The target was the CRISPR-associated endoribonuclease Cas2 from Helicobacter.

Target sequence: MEEKFMRVLVMFDMPTSTKEDRKASAKFRKDLIKEGFMMLQFSVYMRICKGVASANNHIDRLYLYLPRKGHIRALILTEKQFDNMRLLLGQKSECERANAPRQLTLF

Starting minibinder sequence: SEERRRRVRAYLRDMIDDMQFIADVDLKKVRANHPDAEAEVEEARRLRRRARRLFRSVDDGDDAEATLRRVLTYLQEAAQILLDVYMNR

All structures and binding outcomes described here were computed predictions, and none came from an experiment.

The first round tested D26S in the binder's first helix, where the aspartate formed a salt bridge with R7 on a target strand. The variant ranked far worse than the starting design and could not be placed reliably on the target. Serine is short and neutral, so the loss of a charge partner for the arginine was the likely cause.

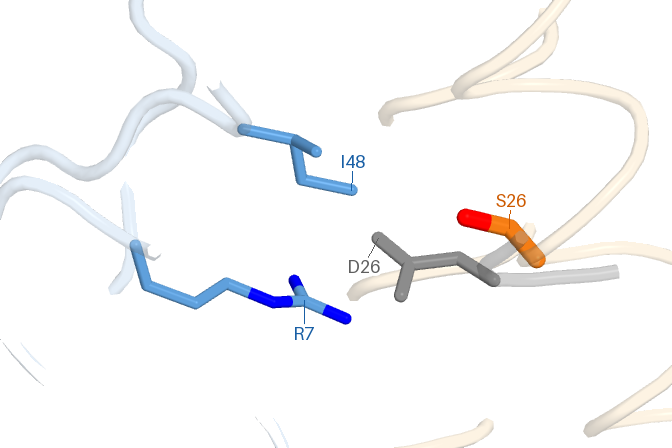
D26S is shown with target R7 and I48, with the old side chain in gray, the new one in orange and target residues in blue. In every panel, a dashed line is a polar contact in that particular model; a bond that most other predictions lack is treated as absent in the text.

Round 2 made Y11F in the same helix. The tyrosine had been hydrogen-bonded to the backbone of target K34. Computed binding fell sharply, leaving no trustworthy model of the complex. Phenylalanine keeps the ring and lacks only the hydroxyl, which suggested that a polar group mattered here.

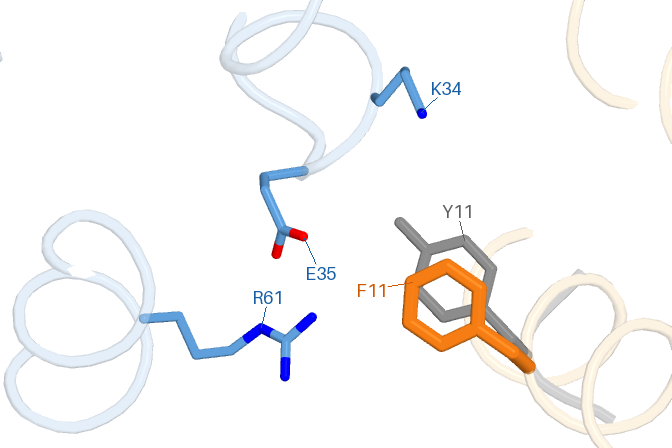
Y11F is overlaid on the earlier design's pose, with target K34, E35 and R61.

R89Y, in round 3, replaced the binder's terminal arginine, which only grazed target Q91 and K92. This design ranked far worse, and its position on the target became uncertain. Such light contacts did not explain so large an effect.

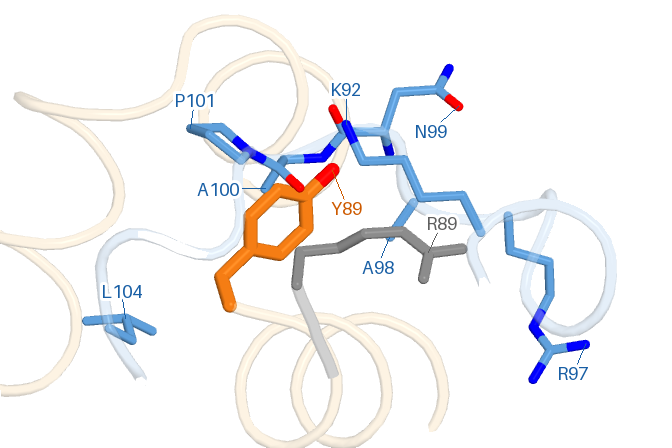
R89Y is overlaid on the earlier design's pose, with target K92, R97 and nearby residues.

In round 4, D36G changed a binder loop residue that had no lasting contact with the target. Computed binding went up, and the variant became the running best. The glycine made no steady contact either, and binder Y11 actually lost its hydrogen bond to target K34, showing that this particular bond was dispensable. Glycine may have let the loop turn more easily, but the contacts offered no explanation.

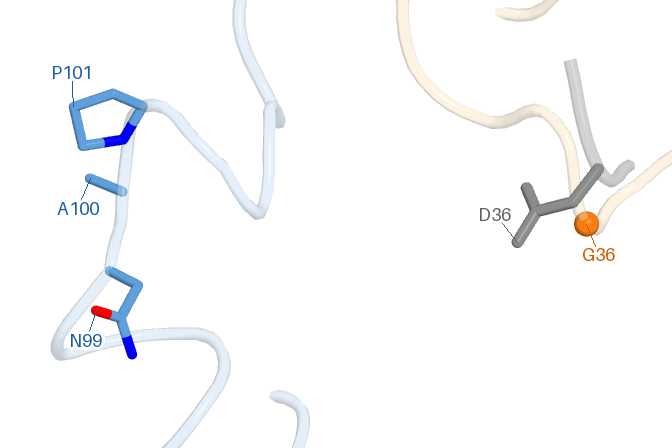
D36G is shown with target N99, A100 and P101.

Round 5 tried M19L in the first helix, where the methionine rested against target G36. It ranked worse than the running best. The leucine only brushed target G36 and M38, and binder V25 came away from target F5, although binder Y11 gained a hydrogen bond to target R61. A long, flexible side chain probably reached the shallow surface at the glycine better than a branched one.

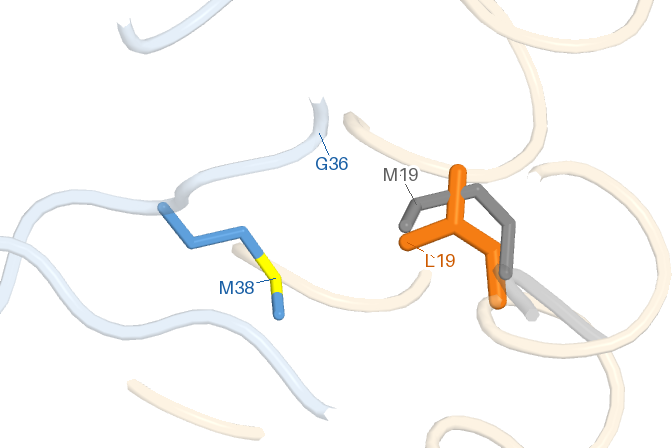
M19L is shown with target G36 and M38.

Round 6 combined M15V and F21H, both in the first helix. The methionine had lain against target E35, and the phenylalanine against target F5, I48 and K50. Together the mutations sent computed binding steeply down. The binder shifted, with the valine hardly reaching the target and the histidine keeping only target F5. New contacts from binder Y11 and M19 did not compensate. Both replacements offered less nonpolar surface, and either could have been responsible.

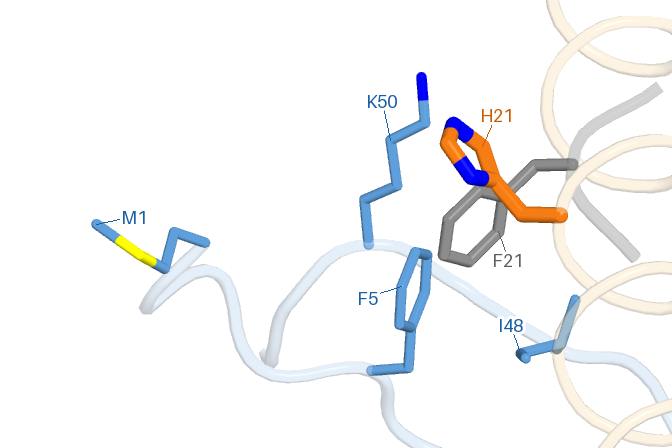
F21H is shown with target M1, F5, I48 and K50.

The mutation in round 7 was L83V, in the binder's third helix, where the leucine nestled among target M38, M46 and F82. The result ranked far worse, and no dependable binding arrangement emerged. Valine is shorter and less suited to a helix, so it probably failed to fill this hydrophobic patch.

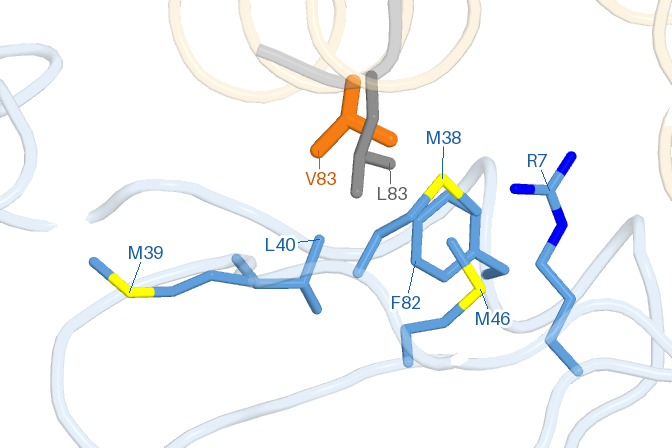
L83V is shown with target M38, L40, M46 and F82.

Round 8 paired D26Y with H34I. The aspartate bridged to target R7 while lying near the like-charged target E79, and the histidine, in a binder loop, had no steady target contact. Computed binding dropped a long way, and the complex could not be modelled with confidence. H34I was not tested separately, but as with serine in round 1, a neutral residue had displaced the likely charge partner of target R7.

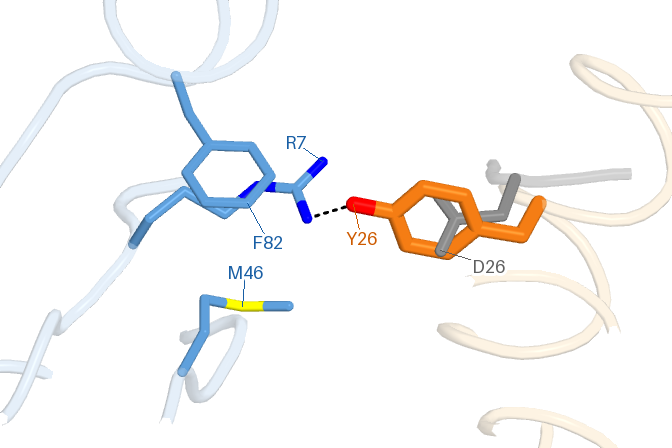
D26Y is shown with target R7, M46 and F82.

I22G and S57T came together in round 9. The isoleucine, in the first helix, touched target M38, M46 and I48, while the serine, in the second, made no regular contact. The pair ranked better and joined D36G in the running best. Glycine only skimmed target I48, and threonine stayed clear of the target. The binder shifted, however, so that its Y11 lay against target R61 and hydrogen-bonded to it, and its M15 reached target K34. Removing bulk may have let the helix settle differently, though neither mutation could be credited alone.

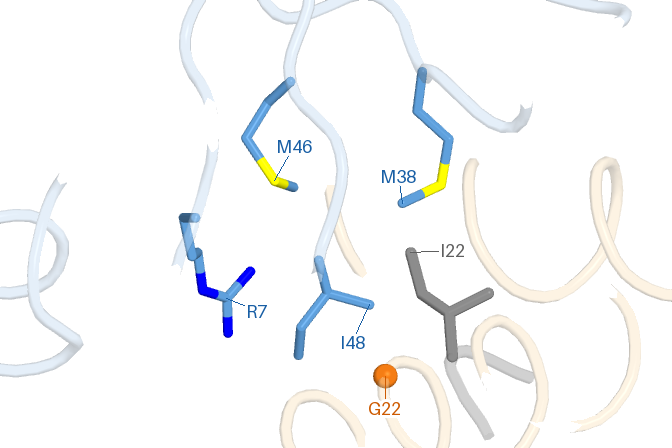
I22G is shown with target R7, M38, M46 and I48.

Round 10 introduced M15R and E77R. The methionine covered target K34, E35 and G36, whereas the glutamate, in the third helix, had no persistent partner on the target. Computed binding went down. Binder R15 hydrogen-bonded to the backbone of target K34 and still touched E35, but it brought a positive charge close to target R47. Binder Y11 also lost its hydrogen bond to target R61. Repulsion and lost nonpolar contact were plausible causes, although E77R, still away from the target, may have contributed.

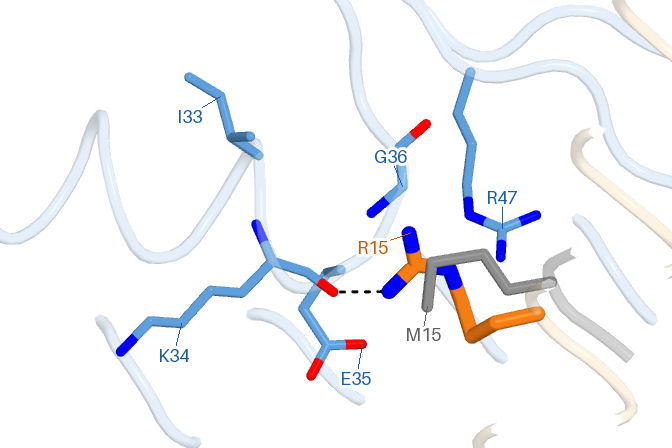
M15R is shown with target K34, E35, G36 and R47.

Round 11 made R46K in the binder's second helix, at a position with no steady hold on the target. The ranking was essentially unchanged, and the mutation was not kept. Lysine preserved the charge and likewise stayed out of the interface, which probably explained the tolerance.

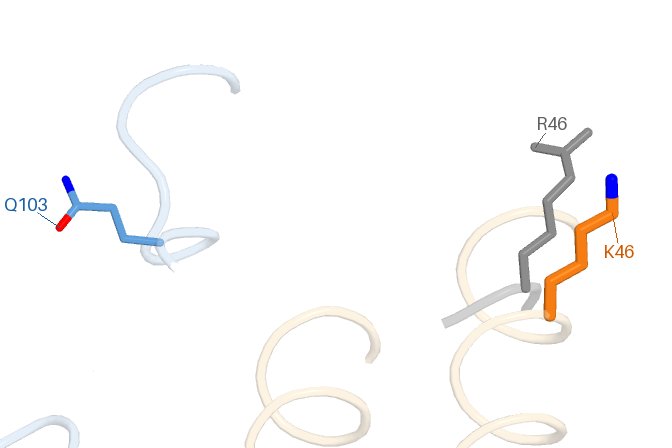
R46K is shown with target Q103.

In round 12, Y11H accompanied D18E in the first helix. The tyrosine lay against target E35, H58 and R61, hydrogen-bonding to E35 and R61, and the aspartate formed salt bridges with target R47 and K50. The variant ranked worse. Histidine retained only target R61. Glutamate kept the bridge to target R47 and gained hydrogen bonds to S54, H58 and the K50 backbone, but lost the K50 salt bridge. Binder M15 also drew away from target K34 and G36. The smaller ring or the longer acid may have upset the fit.

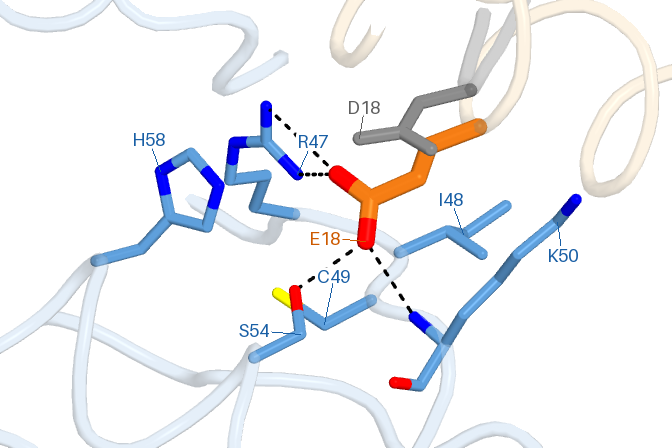
D18E is shown with target R47, K50, S54 and H58.

Round 13 changed the binder's first residue with S1G and its second helix with R50K. Neither original residue had a lasting target contact. Computed binding stayed about level, and the running best was retained. The replacements also made no steady contacts, consistent with mild changes outside the interface.

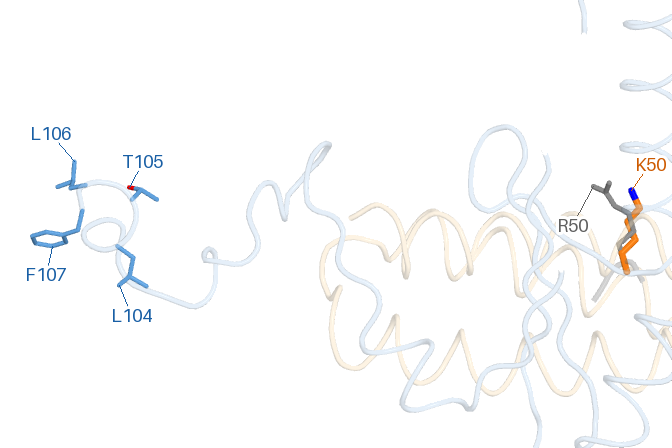
The binder's R50K is shown with target L104, T105, L106 and F107.

Round 14 tested Q76N in the third helix, where the glutamine hydrogen-bonded to the backbone of target I33. The design ranked better, and Q76N was carried forward. In place of that bond, the asparagine lay against F107, the target's terminal residue, which now also touched binder M19, R69 and L72. The shorter side chain seemed to have made room for the aromatic ring to lodge between the binder's first and third helices.

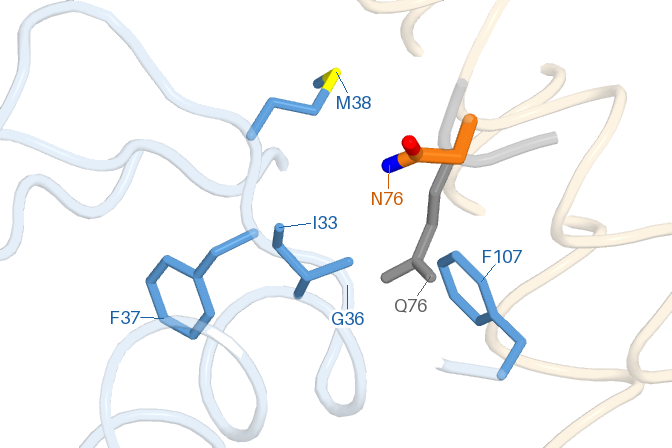
Q76N is shown with target I33, G36, M38 and F107.

F21M and D84S were combined in round 15. The phenylalanine sat against target F5 and I48, and the aspartate, in the third helix, formed a salt bridge with target K92. Computed binding declined steeply, with no credible placement of the binder. The loss of either the ring or the charge could have been the cause. As in round 6, a design lacking F21 fared badly, but again a second mutation clouded the inference.

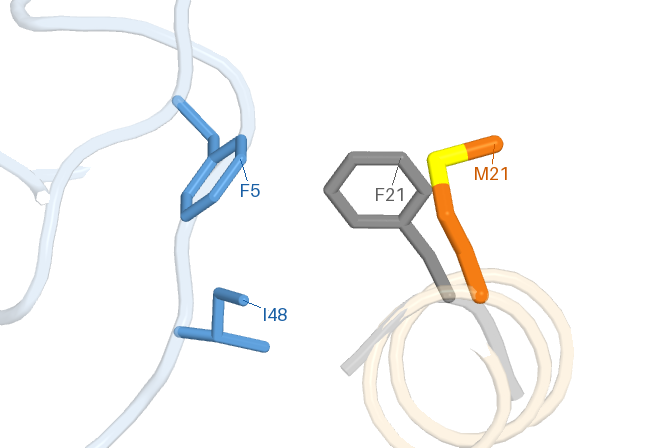
F21M is overlaid on the earlier design's pose, with target F5 and I48.

Round 16 made M15N, replacing a methionine that by then touched target E35, G36 and F107. This ranked below the running best. The asparagine hydrogen-bonded to target R47 and the E35 backbone, but binder M19 and R69 lost hold of target F107, and binder D18 lost its bridge to target K50. Taken with the valine and arginine variants, this suggested that the position needed a long, nonpolar side chain more than extra hydrogen bonds.

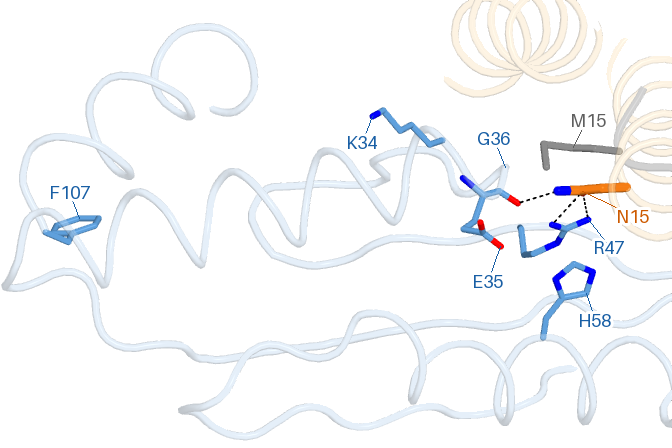
M15N is shown with target E35, G36, R47 and F107.

In round 17, N88G altered the end of the third helix, where the asparagine leaned on target K92. Computed binding went down. Glycine made no lasting target contact, so the loss of that support, perhaps with a looser helix end, was the likely reason.

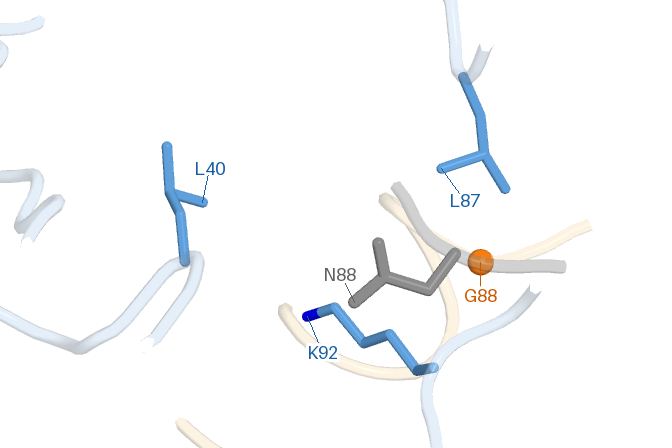
N88G is shown with target L40, L87 and K92.

Round 18 tried N88H, again replacing the asparagine beside target K92. The variant ranked worse. Histidine hydrogen-bonded to the backbone of target L40 instead, and binder L83 traded its contact with target F82 for one with L40. Both histidine and glycine gave up target K92, which suggested that this contact was worth keeping.

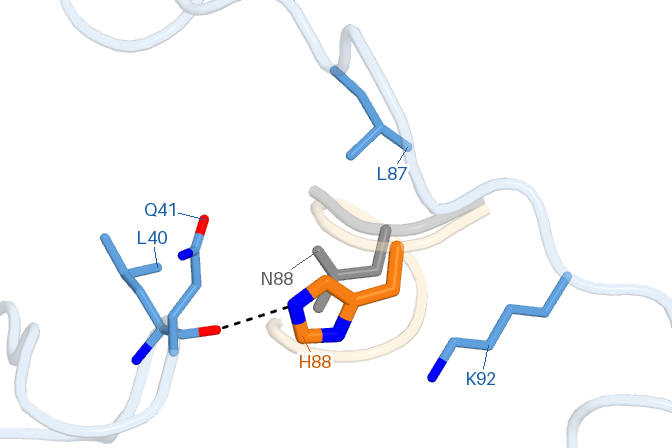
N88H is shown with target L40, Q41, L87 and K92.

The best design overall came from round 14 and carried I22G, D36G, S57T and Q76N. It ranked far better than the starting design, and its interface was predicted with confidence.

Final sequence: SEERRRRVRAYLRDMIDDMQFGADVDLKKVRANHPGAEAEVEEARRLRRRARRLFRTVDDGDDAEATLRRVLTYLNEAAQILLDVYMNR

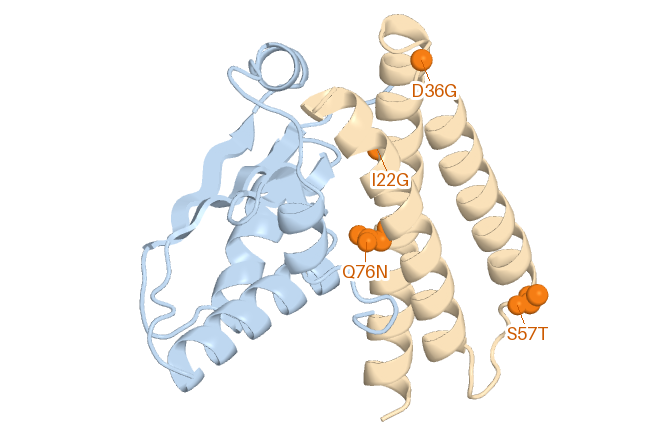
The whole final complex is shown with the target in pale blue, the binder in pale orange and side chains that differ from the start as orange spheres.

The predictions favored a binder that met Cas2 with its first and third helices, setting hydrophobic contacts among well-placed charges. Binder L83 needed leucine's reach toward target M46 and F82, and long, flexible methionines at binder positions 15 and 19 suited target G36 and F107. A compact asparagine at binder position 76 appeared to leave room for that ring. An aromatic residue at binder position 21, against target F5 and I48, also seemed preferred, though it was never changed alone. Binder A79, Y86 and M87 extended the hydrophobic face but went untested.

Among polar contacts, the clearest preferences were for binder D26 opposite target R7 and for a tyrosine at binder position 11, finally beside target E35 and R61. Binder N88 was favored next to target K92, and R89 was preferred to tyrosine for unclear reasons. With less direct evidence, the models supported aspartates at binder positions 17, 18 and 84, facing target R47, K50 and K92, and binder K29 facing target E79 and D83. Glycine was favored at binder position 36 and, alongside T57, at position 22, so more contact was not always better. The predictions argued against neutralizing the binder's acids at the interface, shortening L83, placing positive charge near target R47, or trading methionine's nonpolar contact for new hydrogen bonds.